# Reshaping a minibinder against a universal stress protein

A proline sits just ahead of the last strand of the target, a universal stress protein from Acidithiobacillus, offering its rigid, nonpolar ring to a 91-residue minibinder.

Target sequence: MDNFPVQHVMVAVDFSEMALPTALAAAQEARLHQAKLTIIHVFNPQMLNLQMPEEILPPTLDLREKLLHLAHAEMDKLHKAMDSEGMQAEMVLEESADNIGRAIAAYGKAHQADLLVVGSHGHSGLGRLLLGSVANDVLNHAHCPVLVIKHT

Starting binder: MSTFSSPEDAELARRLVERFAEVLPGYALEIDEVAPGRLRIVMSERLPDGSLDEVALFMLRREWVEDEDAAIDFIVGVLDAYRRFREARAR

Folding the sequences together gives this model.
């Protein structure tokens, strides 16, 4: 372990059905290294194109508040599930207008993560890992090692 | 046919693959240099039909694997954690 001084594992989750398996895999890694675990979700409230029709738009603040409420609820559910598995984690909900993968990498750098973990989407028909756009962006921008783990 | 920026890095990668195969023969590594000094390590399970099933991917700088024993221990730990997670979910 001394040549891999992993003291802070950060896992990025997207609230798909894979969020819990991905977080548990990262928790196993953190426990193996006796490291702190952070579970982060980055959301971008710019999901709606504010340059679209201007006659009647839902209020952007109202949509943002709804997204925040949903994200908090999902983080709470994940936190409780992690607790029931005996896994302690710091839960972080981060808002960014930036590319999600870049935001994950930037947060990891600012908070001194030693290992970033992201989940895969499973396999192709040829046994290859399927990487989403967020995972690819994290892989391309991270300051530290990035681990992608199959969880099914 | 891997292309590495130096013969020393190519030899290091080859040694890691060979040493890992001796430690965990049910698994395989593929190591590529995707940019100068930046490595991609793909970890695969060897299936009974002889094919490879990718289970993890690790992207890191070359400096992380200069201590070959430590690098192998880390990768083994990742696969061990993955295997335990999968077995728990199968129930």
């Amino acid at each position: 372990m001394d040549n891999f001084p992993v003291q802070h594992v950060m896992v990025a989750v997207d609230f798909s059905e894979m969020a819990l398996p991905t977080a548990l895999a990262a928790a196993q890694e953190a426990r193996l290294h006796q490291a702190k675990l952070t579970i982060i979700h980055v959301f971008n409230p710019q999901m709606l194109n504010l340059q679209m029709p201007e006659e009647i738009l839902p209020p952007t603040l109202d949509l943002r508040e709804k997204l925040l409420h949903l994200a908090h609820a999902e983080m709470d559910k994940l936190h409780k599930a992690m607790d029931s598995e005996g896994m302690q984690a710091e839960m972080v909900l981060e808002e960014s207008a930036d590319n999600i993968g870049r935001a994950i990498a930037a947060y990891g750098k600012a908070h001194q993560a030693d290992l970033l973990v992201v989940g895969s989407h499973g396999h192709s028909g040829l046994g290859r890992l399927l990487l989403g756009s967020v995972a690819n962006d994290v892989l391309n921008h991270a300051h530290c090692p990035v681990l992608v783990i199959k969880h099914t | 046919m891997s292309t590495f920026s130096s013969p020393e890095d190519a030899e290091l990668a080859r040694r890691l693959v060979e040493r890992f195969a001796e430690v965990l023969p049910g698994y395989a590594l593929e190591i590529d240099e995707v940019a100068p000094g930046r490595l991609r390590i793909v970890m695969s399970e060897r299936l009974p039909d002889g094919s490879l099933d990718e289970v993890a991917l690790f992207m890191l700088r070359r400096e992380w694997v200069e201590d070959e024993d430590a690098a192998i221990d880390f990768i083994v730990g990742v696969l061990d954690a993955y295997r335990r997670f999968r077995e728990a979910r199968a129930r």

All structures and binding effects described here are computed predictions, not measurements.

Initially, the binder's third strand pairs with target Val146, Val148 and Lys150 through backbone hydrogen bonds. Binder Phe58, Leu60 and Trp64 gather around the proline, target Pro145, while the binder's second helix lies against neighboring surface. Each round makes replacements in the running best binder.

## Round 1: Phe58 to Tyr

Q: What does adding a hydroxyl to this third-strand ring do?

A: It is expected to hurt, so Phe58 stays. Phenylalanine rests against target Leu115, Pro145, Val146 and Leu147. Tyrosine keeps only Leu147 of these and hydrogen-bonds to target Glu29, apparently a poor exchange for the lost nonpolar contact.

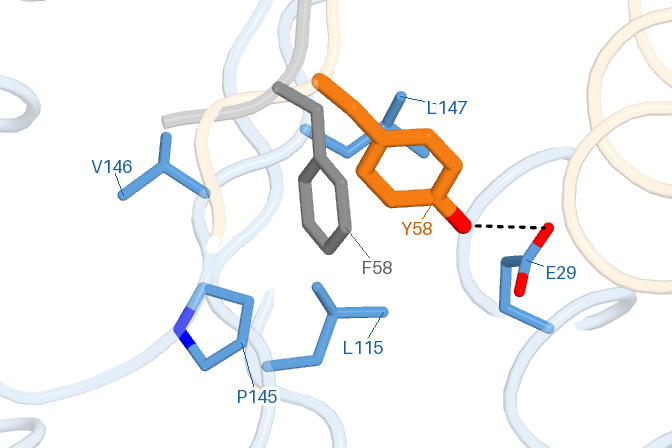
Phe58 to Tyr, with the old side chain gray, the new one orange, and target Glu29, Leu115 and Pro145 through Leu147 blue. Throughout, dashed lines are the polar contacts of just the one model drawn; the text counts only contacts that most of the models share.

## Round 2: Phe58 to Arg and Leu60 to Phe

Q: How does the strand fare with a positive charge and a relocated ring?

A: The pair is predicted to impair binding severely and is dropped. The original residues both touch target Pro145, but the variant cannot be placed reliably. Burying arginine on a nonpolar patch may be costly, though neither replacement is tested alone.

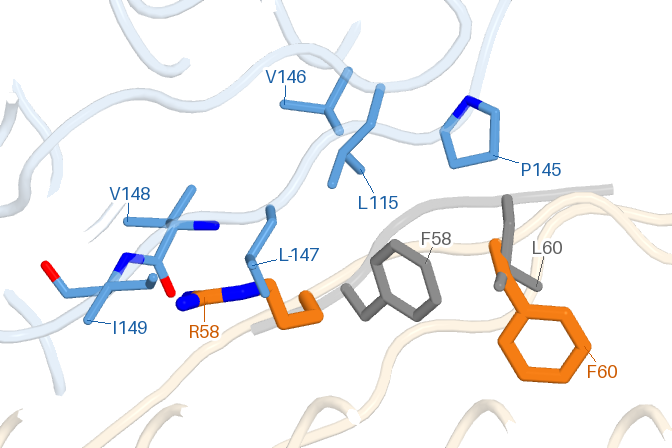
Phe58 to Arg and Leu60 to Phe, overlaid on the earlier pose near target Leu115 and Pro145 through Ile149.

## Round 3: Ala71 to Leu

Q: What follows from a larger nonpolar side chain on the second helix?

A: The variant outperforms in silico and becomes the running best. Alanine only grazes target Phe4, whereas leucine settles against it, plausibly burying more of the ring. Binder Phe58 also trades target Leu115 for Phe4, and binder Trp64 leaves Phe4 for target His143 and Cys144.

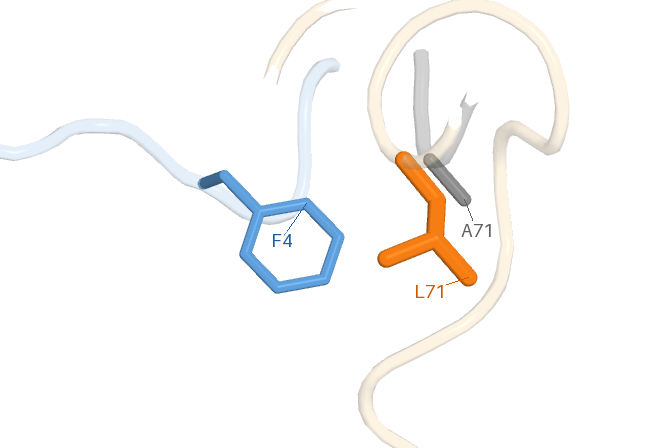
Ala71 to Leu beside target Phe4.

## Round 4: Phe58 to Glu

Q: What happens when an acid replaces the strand's ring?

A: Predicted binding is essentially unchanged, and Phe58 is retained. The pose shifts: instead of the ring's contacts with target Phe4 and Pro145 through Leu147, glutamate touches target Leu139 and pairs its backbone with Val146. Binder Ala56 gains a backbone bond to target Val148, while binder Asp53 loses its salt bridge to target Lys150. Rearranged strand pairing may compensate for the missing ring.

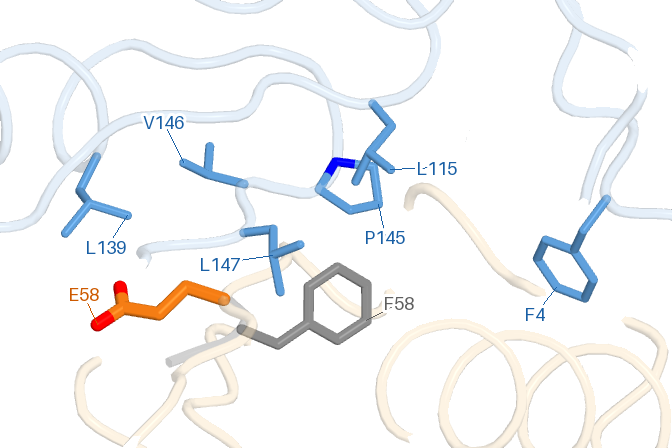
Phe58 to Glu among target Phe4, Leu115, Leu139 and Pro145 through Leu147.

## Round 5: Phe58 to Trp and Met59 to Phe

Q: How do bulkier aromatics fare at adjacent strand positions?

A: Together they are expected to hurt, and neither is kept. Phe59 preserves methionine's contact with target Leu139 and backbone bond to Val146. Trp58 gains target Leu115 but loses Phe4 and Val146. Binder Val78 and Ala81 part from target Leu147 and Gln28, respectively, suggesting that the bulk disturbs the helix's fit.

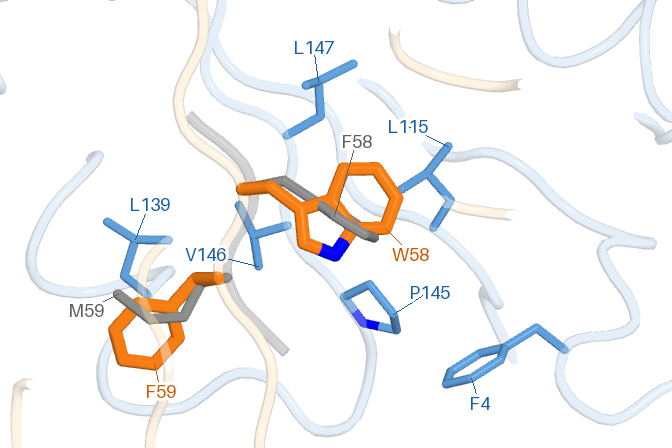
Phe58 to Trp and Met59 to Phe near target Phe4, Leu115, Leu139 and Pro145 through Leu147.

## Round 6: Glu54 to Gln

Q: Does the charge at this third-strand position matter?

A: Removing it makes little difference in silico, so Glu54 remains. Glutamine gives up the salt bridge to target Arg128 but still touches that residue and keeps the hydrogen bonds to the backbones of target Gly127 and Leu129. The charge therefore seems dispensable.

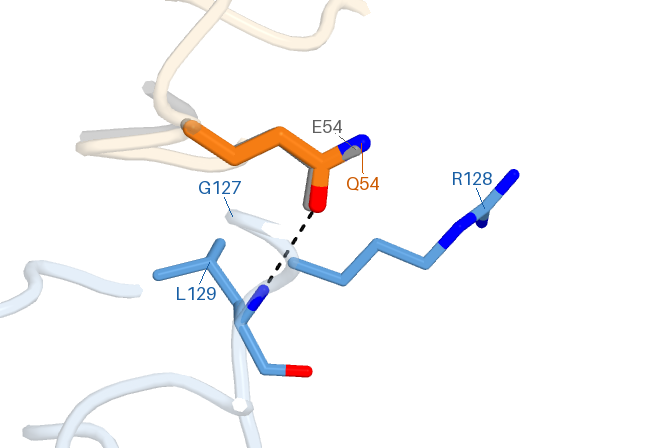
Glu54 to Gln beside target Gly127, Arg128 and Leu129.

## Round 7: Glu54 to Leu

Q: What if the same position becomes nonpolar?

A: This is predicted to impair binding greatly and is discarded. Leucine touches target Leu129 and Lys150, but the bonds to target Gly127, Arg128 and Leu129 disappear. Since glutamine is tolerated, lost hydrogen bonding is a likelier cause than lost charge.

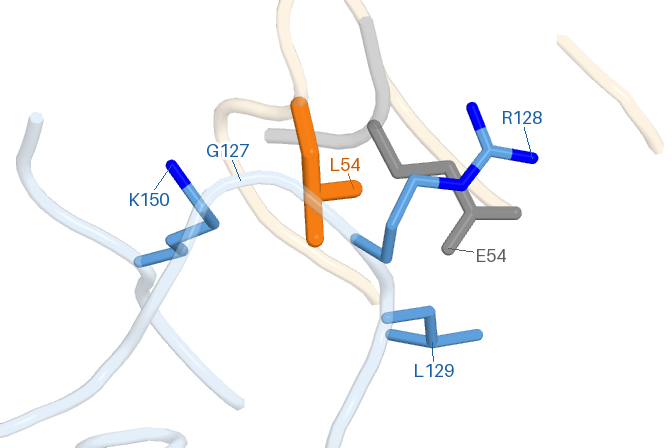
Glu54 to Leu with target Gly127 through Leu129 and Lys150.

## Round 8: Glu30 to Gln and Asp67 to Met

Q: What comes of neutralizing acids in the first strand and a loop?

A: The variant underperforms badly in silico and is set aside. Beforehand, binder Glu30 has no lasting target contact and Asp67 just brushes target Asn3. Afterward, no dependable pose emerges. Such sparse contacts do not explain the loss or show which replacement causes it.

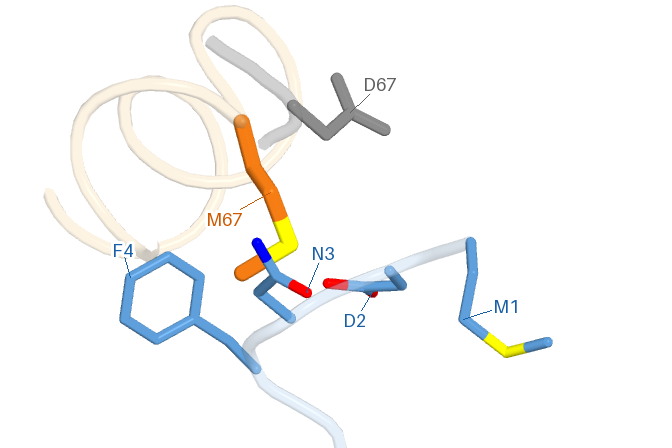
Asp67 to Met, overlaid on the earlier pose beside target Met1 through Phe4.

## Round 9: Ala70 to Gln

Q: How does a longer, polar side chain fare on the second helix?

A: It is expected neither to help nor to hurt, and Ala70 stays. Glutamine lies against target Phe4, which alanine scarcely reaches, and binder Val55 picks up contact with target Lys150. These additions seem to contribute little overall.

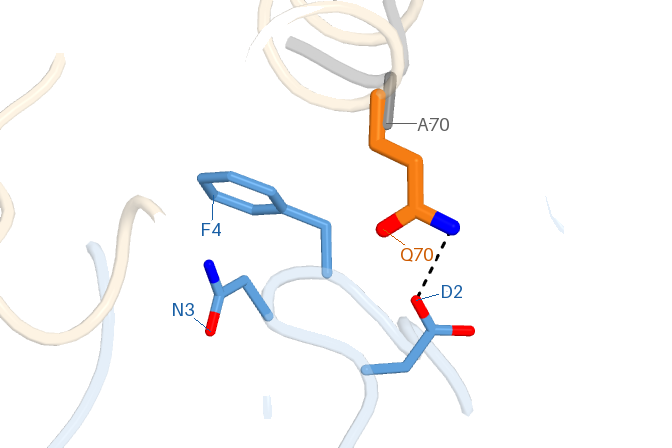
Ala70 to Gln near target Asp2, Asn3 and Phe4.

## Round 10: Glu54 to Gly

Q: What does removing this strand side chain altogether do?

A: It is predicted to impair binding, so glutamate is kept. Contacts with target Gly127 through Leu129 give way to a backbone hydrogen bond with target Lys150. As with leucine, losing the polar attachment probably matters, and glycine's flexibility may also loosen the strand.

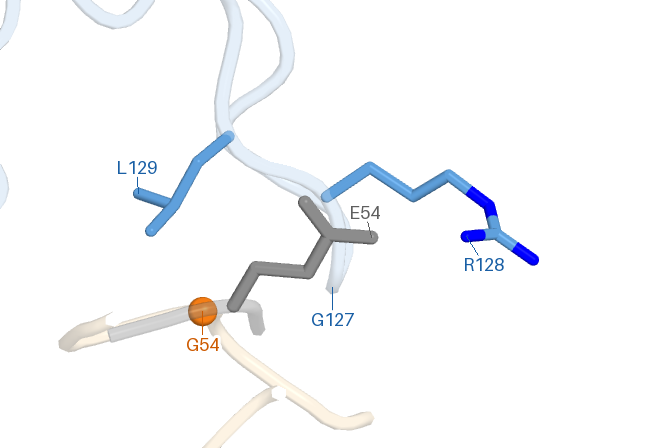
Glu54 to Gly beside target Gly127, Arg128 and Leu129.

## Round 11: Phe58 to Pro

Q: How does the strand respond to a ring that closes onto its backbone?

A: Proline is expected to hurt greatly and is rejected. Phenylalanine touches target Phe4 and Pro145 through Leu147, whereas the variant has no trustworthy placement. Proline lacks an amide hydrogen and restricts backbone shape, so it may disrupt the strand pairing that survives, rearranged, with glutamate.

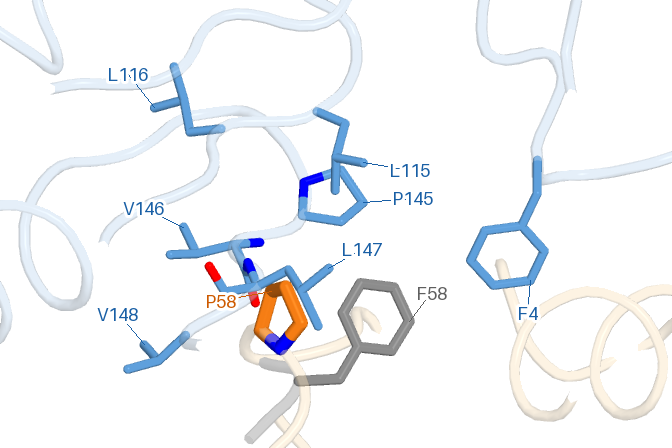
Phe58 to Pro, overlaid on the earlier pose near target Phe4, Leu115, Leu116 and Pro145 through Val148.

## Round 12: Ala81 to Glu

Q: What does an acid do farther along the second helix?

A: The variant performs about the same in silico and is not adopted. Like alanine, glutamate touches target Gln28, finding no new partner. Elsewhere, binder Val55 gains contact with target Lys150 while binder Leu71 loses target Phe4.

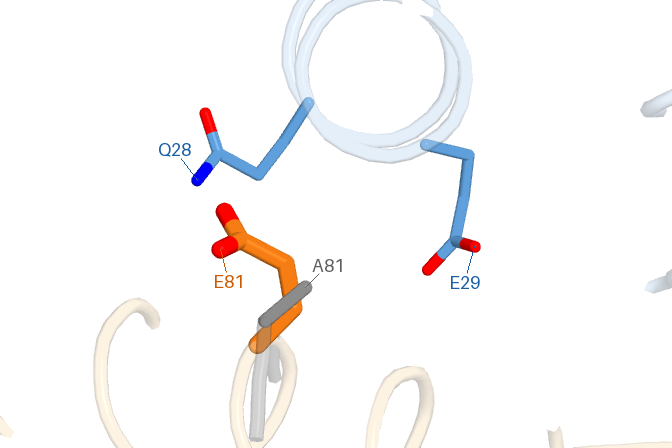
Ala81 to Glu beside target Gln28 and Glu29.

## Round 13: Ala81 to Asn

Q: And what does a short amide do there?

A: It is predicted to improve binding, and Asn81 joins Leu71 in the running best. Asparagine keeps the contact with target Gln28 and adds a hydrogen bond to target Glu29. Its amide can donate to a carboxylate, as the side chains of alanine and charged glutamate cannot, which plausibly explains the gain.

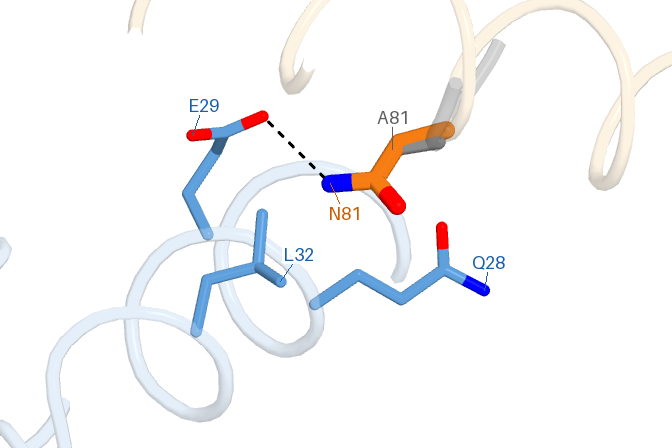
Ala81 to Asn with target Gln28, Glu29 and Leu32.

## Round 14: Asp67 to Leu

Q: How does a branched, nonpolar residue fare in the loop?

A: It underperforms in silico, leaving the running best unchanged. The position's contact moves from target Asn3 to Pro5, and binder Trp64 exchanges target Cys144 for Phe4 and Pro5. Leucine may draw the loop into a less favorable arrangement. A preference for polarity would also fit the earlier pair containing methionine.

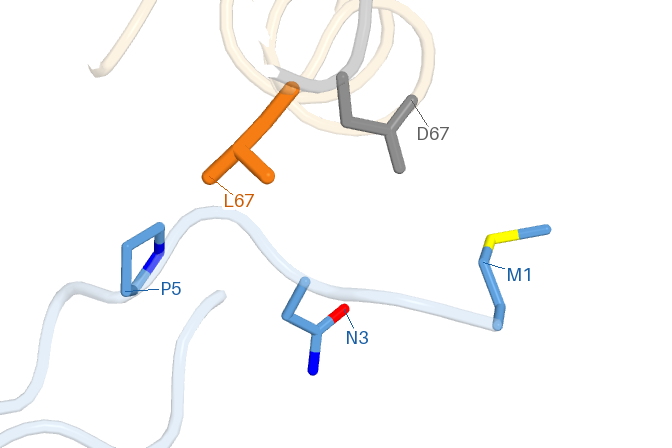
Asp67 to Leu near target Met1, Asn3 and Pro5.

## Round 15: Glu66 to Arg and Asp67 to Asn

Q: What happens when neighboring loop acids become a base and an amide?

A: The pair is expected to help, and both are carried forward. Position 66 keeps its backbone hydrogen bond to target Asn3, and position 67 goes from touching Asn3 to bonding with it through the backbone. Less negative charge near target Asp2 might also contribute, but neither replacement can be credited alone.

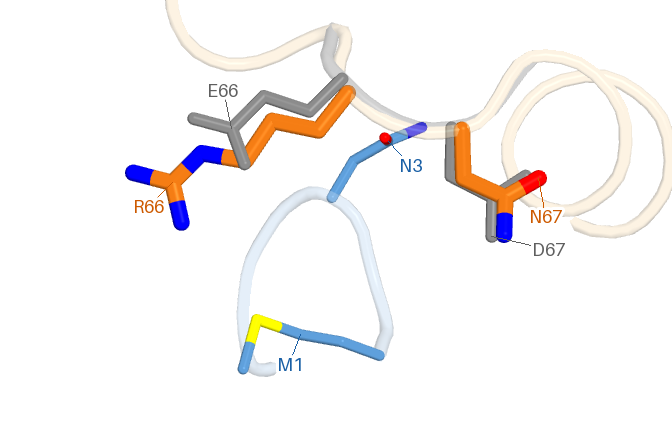
Glu66 to Arg and Asp67 to Asn beside target Met1 and Asn3.

## Round 16: Leu71 to Ala

Q: What does restoring the original helix residue do now?

A: It is predicted to improve binding and is kept. By now leucine only skims target Asn3, whereas alanine sits against it. Binder Arg38 gains a hydrogen bond to target Asn140, and binder Phe58 and Leu60 reach target Leu115 and Phe4, respectively. Leucine's earlier advantage may have depended on touching Phe4; after the intervening replacements, a smaller residue seems to fit better.

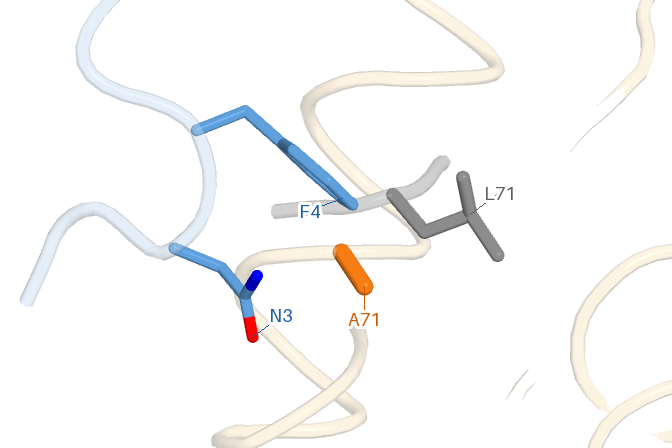
Leu71 to Ala near target Asn3 and Phe4, with the old binder overlaid on the new pose.

## The resulting design

The overall best carries Glu66 to Arg, Asp67 to Asn and Ala81 to Asn. It far outperforms the starting binder in silico, and its interface is predicted with confidence.

Final binder: MSTFSSPEDAELARRLVERFAEVLPGYALEIDEVAPGRLRIVMSERLPDGSLDEVALFMLRREWVRNEDAAIDFIVGVLDNYRRFREARAR

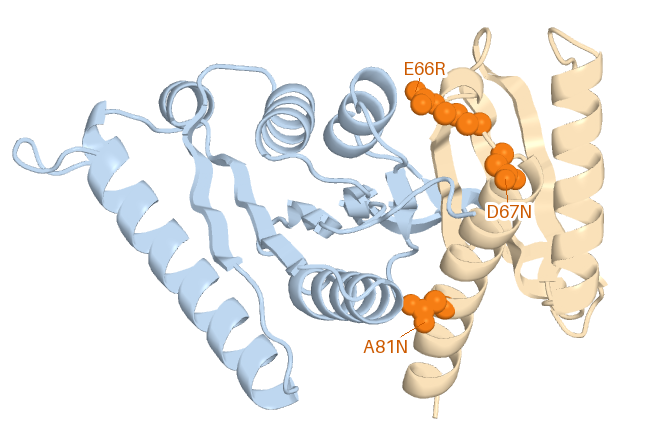
The whole final complex, with the target pale blue, the binder pale orange, and side chains that differ from the start as orange spheres.

## What this target wants from a binder

The predictions favor an intact third strand, with binder Val55, Leu57 and Met59 pairing with the backbone of target Lys150, Val148 and Val146. Phenylalanine at binder position 58 suits the nonpolar patch around target Pro145, supported by binder Leu60, Trp64 and Phe74. Glutamate matches it only with a shifted pose.

Around that core, the predictions favor hydrogen bonding: glutamate or glutamine at binder position 54 for target Gly127 through Leu129, asparagine at 81 for target Gln28 and Glu29, and Arg66 together with Asn67 for target Asn3. With that loop in place, alanine is preferred to leucine at binder position 71.

They disfavor proline or tyrosine at binder position 58, leucine or glycine at 54, and leucine at 67. Arg58 with Phe60, Trp58 with Phe59, and Gln30 with Met67 are disfavored as pairs. A preference can reverse as the surroundings change, so earlier replacements deserve another look.